The target was UPF0758 protein CPF_2399 (MPN domain) from Clostridium perfringens.

Target sequence: KISKPSDVAKLVLDELRMLRQEVLILINLDTKNKVISKKEIFKGGLNSSLVHPREIFREAVKDSAASIIICHNHPSGDPTPSRDDINITTRLKECGKMMGIELLDHLIIGDNRFISLKEKDIL

Starting nanobody sequence: EVQLVESGGGLVQPGGSLTLSCAASGFTFSSSVRAWYRQAPGKKRELVAYITRDGEPFYMDSVKGRFTISRDNAKNSVYLQMNSLRAEDTAVYYCAKWEYRDIGSYAPRRTYWGQGTLVTVSS

Structure prediction before any mutation:
């Protein structure tokens, strides 16, 4: 059950910390905020041409997600969001509204720190 | 302890300009992301812009091209230059310091906000 950003960080910590490239993970949630599935969607630099909402929401629909969270790492260790991170988040938020599958948060994982874009009012 | 003090708000006509300042005290100033938020009456507080530790600025679409964020680490200050002001820019503006969550820590994190400075854009 997911109730706060640290719950999500625990789920992905071992997979994402210290990786040498960016990896994006989709977490599909049911109506009670229980995790349905955790899927690696993308490996490589996150930019608008490589991460498309249809890839995210195809997987979310396949698993009957009520809502989703996305997570990715910064190999630099600095979890400060880039412009592409913000653009992708905004696009997924709008698509989620249209699809009825809310994007609850986007976590960015650094070495020993993370940031929640929901907590920063970007979502 | 971290203290953030905003100044520079006031009444200005549409199309006018205003510079907001945020003075900070605390030994972690240069290692943090600094941000400006605003809250219009009856609305949720929203992000306006942020500036990274290395001085790279980011702007939300509503203010892009009109506002400029900058920092002066020697003076422990962050600035928001607001040009081409519009009535919808009327809000209380808050300076903030982003806190990151440590992975593996569940302790609450303090949010550092200034007291706010009112900007009114009206003829």

All structures and effects on binding described here were computed, and none has been tested experimentally.

## Round 1: R101Y

With R101Y in the binder's CDR3, interaction with the target was predicted to be more favourable than in the starting design. The arginine had made a backbone hydrogen bond to target F114 and a salt bridge to target E119, lying against both. Tyrosine kept the backbone bond and the packing, traded the salt bridge for a hydrogen bond, and also reached target P5. Nearby, binder Y106 gained contact with target A9 and L13, while binder I103 came off F114. The ring probably suited this partly nonpolar surface better, and the variant became the current lead.

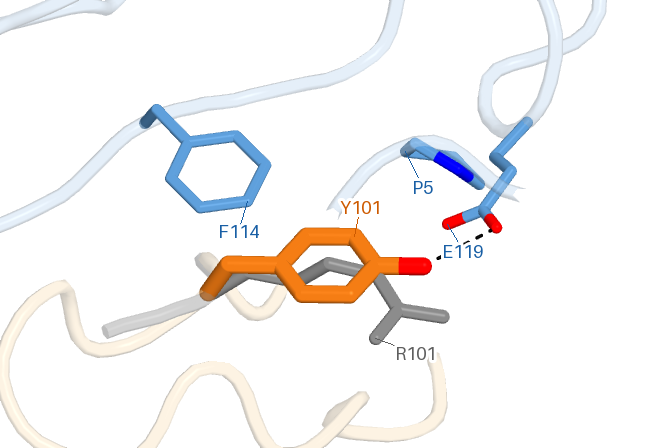
R101Y, with the old side chain in gray, the new one in orange, and target P5, F114 and E119 in blue. Only one of the repeated predictions is pictured each time, with dashes for its possible hydrogen bonds; some don't hold up in repeat predictions, and the text doesn't count them.

## Round 2: Y100V

The complex bearing Y100V was predicted to be looser than that of the current lead. This CDR3 tyrosine had rested on target P79, R113 and I115 and hydrogen-bonded to T80. Valine, short and without a hydroxyl, kept only R113 and I115, and binder W98 lost its own contact with I115. The change was dropped.

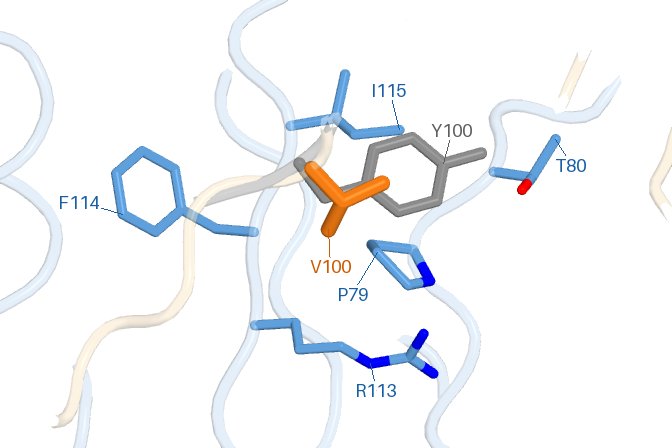
Y100V beside target P79, T80, R113, F114 and I115.

## Round 3: W98Y

When W98Y was introduced into the current lead, predicted binding declined sharply. The CDR3 tryptophan had sat against target P81, I115 and K120. The variant could not be placed reliably on the target, so I can only infer that the smaller ring covered this surface too poorly. W98 stayed.

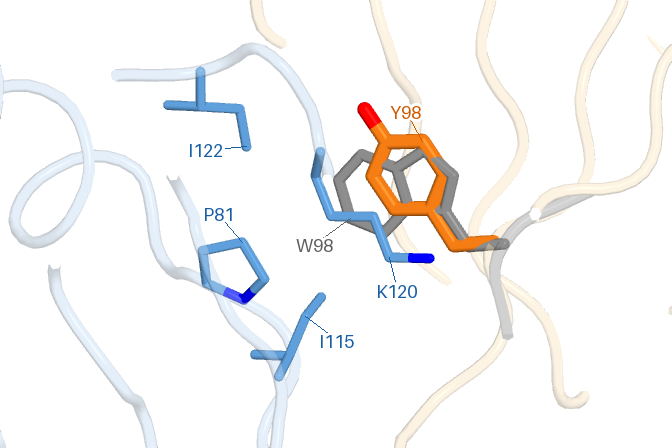
W98Y with target P81, I115, K120 and I122.

## Round 4: Y100T

For Y100T, the model indicated impaired binding. Like valine, threonine touched target R113 and I115 but lost P79 and T80, and binder W98 again parted from I115. A hydroxyl so near the backbone apparently could not replace one at the tip of a ring, and the tyrosine was kept.

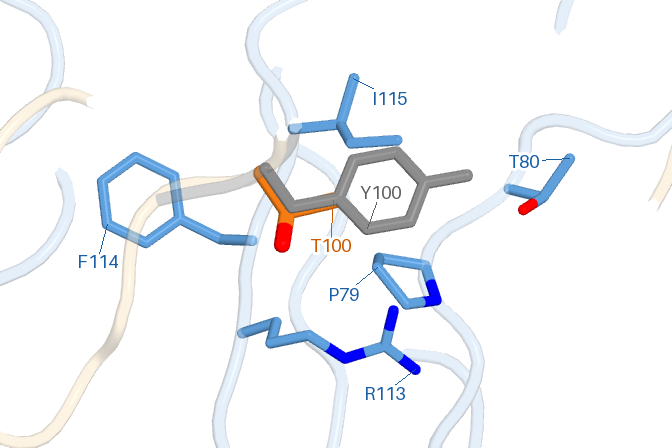
Y100T near target P79, T80, R113 and I115.

## Round 5: Y100D

Under Y100D, interaction with the target was expected to be disfavoured. Aspartate formed a salt bridge with target R113 and still touched I115, while binder R53 gained a hydrogen bond to target T80. Those gains seemingly did not repay the loss of tyrosine's contacts with P79 and T80, or of binder W98's with I115. The current lead stood.

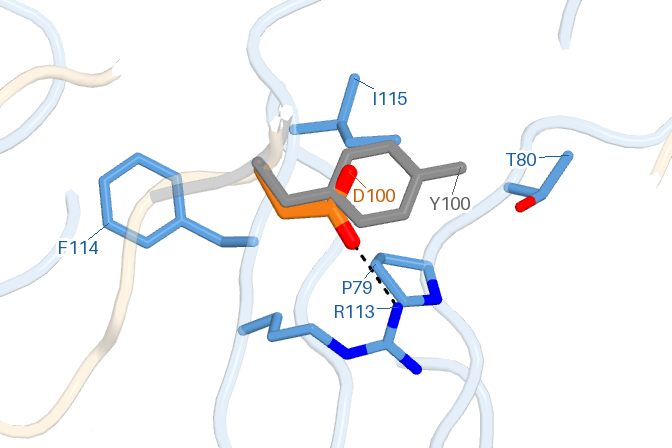
Y100D among target P79, T80, R113 and I115.

## Round 6: W98T

The binder bearing W98T was predicted to form a much looser complex than the current lead, and was set aside. No dependable binding geometry emerged. Threonine offers little of the surface that the indole had laid across target P81, I115 and K120, and since tyrosine had also fared badly, the site probably needed a broad ring system.

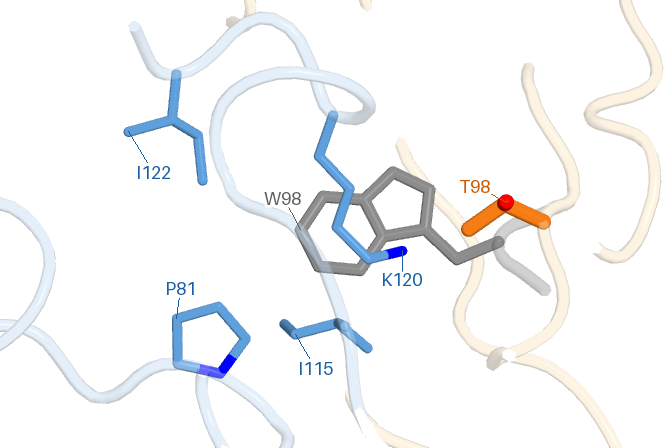
W98T beside target P81, I115, K120 and I122.

## Round 7: Y100R

When Y100R was introduced, computed binding fell steeply, and Y100 was retained. The variant's placement was too uncertain for me to read its contacts. Arginine would have brought a positive charge near target R113 while removing the ring, which may explain why it fared worse than valine, threonine or aspartate.

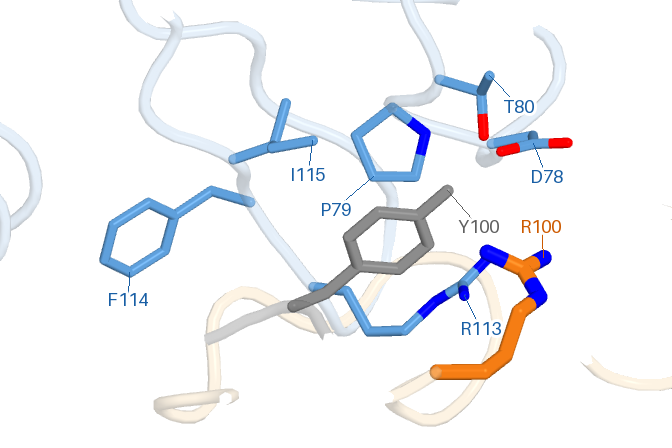
Y100R laid onto the earlier design's pose, with target D78, P79, T80, R113 and I115.

## Round 8: I103L

The model gave essentially unaltered binding for I103L in CDR3. Both isomers touched target L13, N112 and R113 and made a backbone hydrogen bond to N112. Leucine exchanged a contact with target R17 for one with F114, suggesting that the site tolerated either branching pattern. The current lead kept I103.

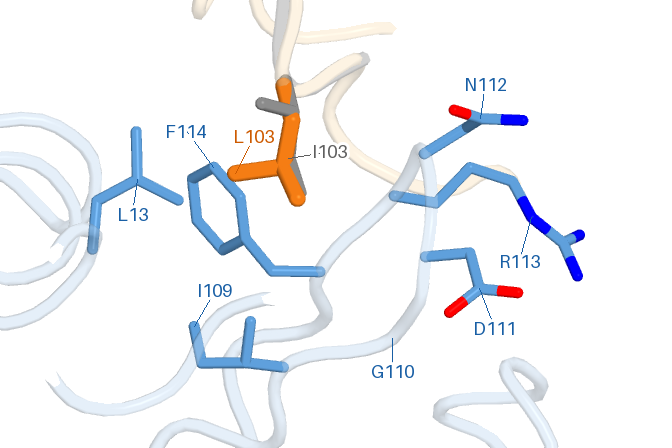
I103L with target L13, N112, R113 and F114.

## Round 9: Y106D

Under Y106D, interaction with the target was predicted to be about the same. The CDR3 tyrosine had spread over target S6, A9, K10 and L13 on a helix, and over F114. Aspartate instead touched target K4, hydrogen-bonded to S6 and formed a salt bridge with K10. Polar contacts may have offset the lost packing, and the change was not carried forward.

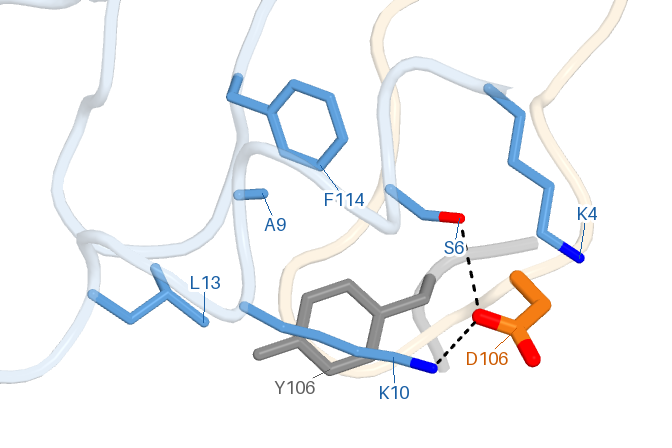
Y106D alongside target K4, S6, A9, K10, L13 and F114.

## Round 10: Y100P

The modelled complex with Y100P was likely looser than with the current lead, which stayed in place. Proline preserved contact with target P79, R113 and I115 but could not hydrogen-bond to T80. Binder W98 again lost I115, and binder Y106 lost target A9 and L13. Reaching P79 was apparently not enough, although proline's backbone restraint may also have mattered.

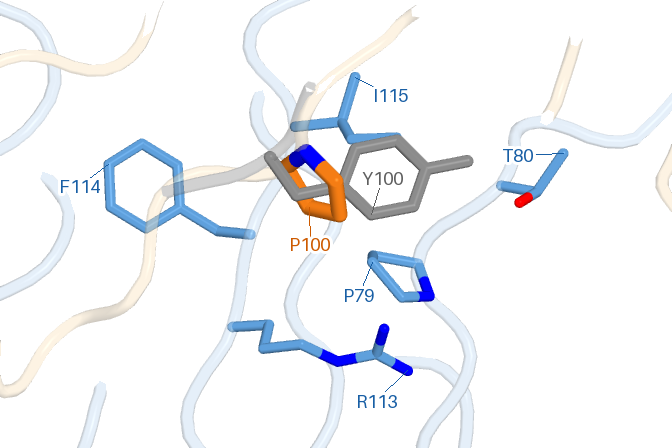
Y100P next to target P79, T80, R113 and I115.

## Round 11: T111E

When T111E was introduced into CDR3, predicted binding improved. Threonine had hydrogen-bonded to target K120, whereas glutamate held no consistent contact in this model, so the contacts did not explain the gain. Attraction to the nearby lysine was one possibility. The variant became the current lead, now carrying R101Y and T111E.

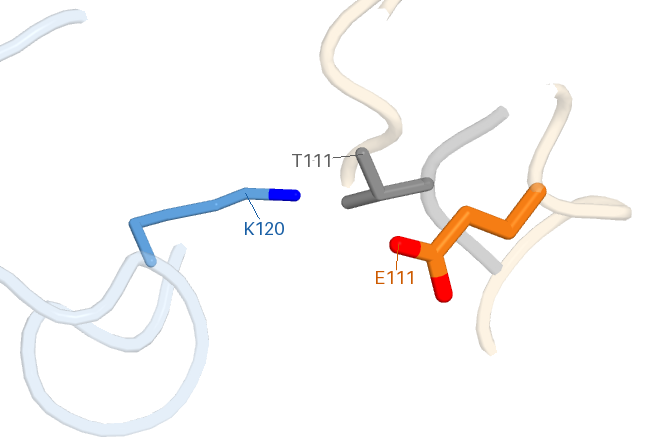
T111E near target K120.

## Round 12: Y106D

Modelling Y106D on the updated lead indicated unaltered binding. Aspartate again gave up the ring's broad packing for contact with target K4 and a hydrogen bond to S6, this time without the K10 salt bridge. That bridge therefore seemed unnecessary for the position to tolerate aspartate. Y106 was kept.

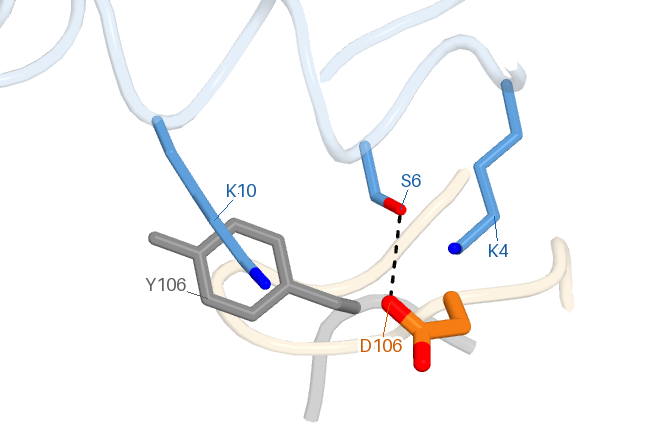
Y106D with the old binder laid onto the new pose, showing target K4, S6 and K10.

## Round 13: F58I

With F58I in CDR2, interaction with the target was predicted to be favoured. Both side chains lay against target R83, and the visible difference was at binder Y50, which gained packing against target P81 and I86. The smaller isoleucine may have let that tyrosine settle closer. F58I joined the current lead.

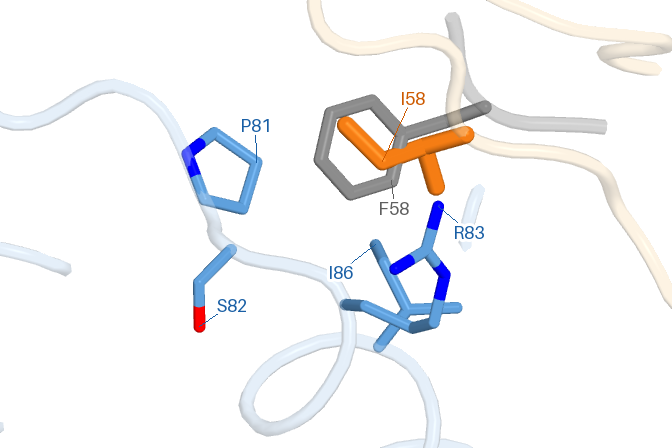
F58I with target P81, S82, R83 and I86.

## Round 14: Y101E

The complex bearing Y101E was computed to be looser than that of the current lead. Glutamate kept the backbone bond and packing with target F114, but lost P5 and put a negative charge beside target E119, where tyrosine had made a hydrogen bond. Binder Y106 also lost target S6, A9 and F114. Repulsion and reduced packing probably both contributed, and Y101 stayed.

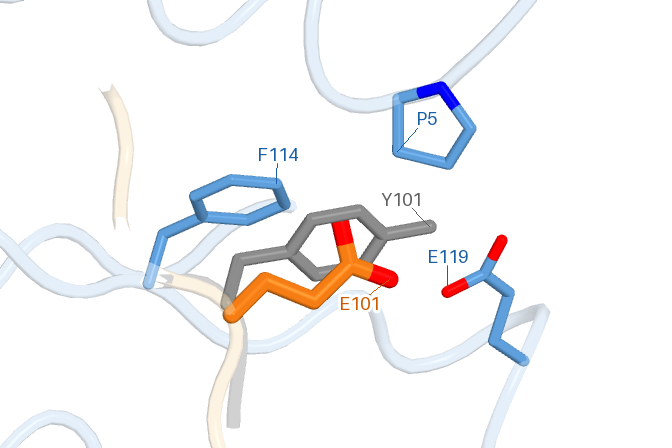
Y101E beside target P5, F114 and E119.

## Round 15: E111Q

When E111Q was introduced, predicted binding held steady. In the current lead's model, binder E111 now formed a salt bridge with target K120, which glutamine only grazed. Removing the charge made little difference, so that bridge was a doubtful explanation for the earlier advantage over threonine. E111 was retained.

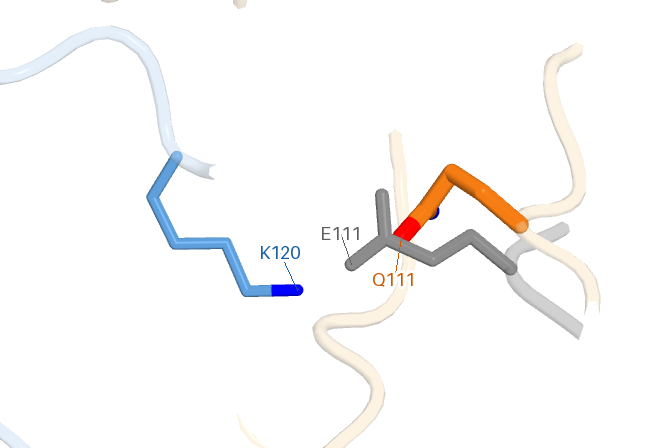
E111Q next to target K120.

## The overall best design

The best-ranked design combined F58I, R101Y and T111E. It was predicted to bind far better than the start, with a confidently modelled interface.

Final sequence: EVQLVESGGGLVQPGGSLTLSCAASGFTFSSSVRAWYRQAPGKKRELVAYITRDGEPIYMDSVKGRFTISRDNAKNSVYLQMNSLRAEDTAVYYCAKWEYYDIGSYAPRREYWGQGTLVTVSS

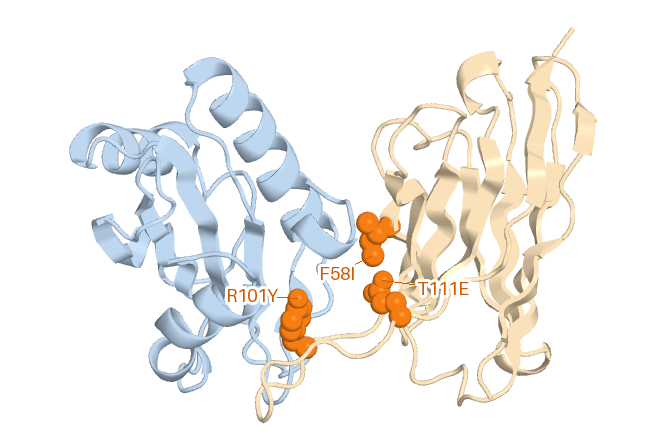
The whole final complex, with the target in pale blue, the binder in pale orange and side chains that differ from the start as orange spheres.

## What this target wants from a binder

The predictions favoured an aromatic core in CDR3: W98 against target P81, I115 and K120, Y100 across target P79, R113 and I115 with a hydrogen bond to T80, and Y101 against target P5, F114 and E119. Backbone hydrogen bonds from binder positions 101 and 103 tied the loop to target F114 and N112.

Around that core, the models preferred isoleucine to phenylalanine at binder position 58, with Y50 against target P81 and I86. Binder R45, R53 and E56 formed salt bridges with target D121, D78 and R83, respectively, though none was varied. Binder position 103 accepted isoleucine or leucine, 106 accepted tyrosine or aspartate, and 111 favoured glutamate over threonine, with glutamine about as good as glutamate.

The predictions argued against shrinking W98, replacing Y100 (especially with arginine), or placing an acid at position 101 beside target E119. At positions 100 and 101, they favoured a well-seated tyrosine even over a side chain that made a salt bridge.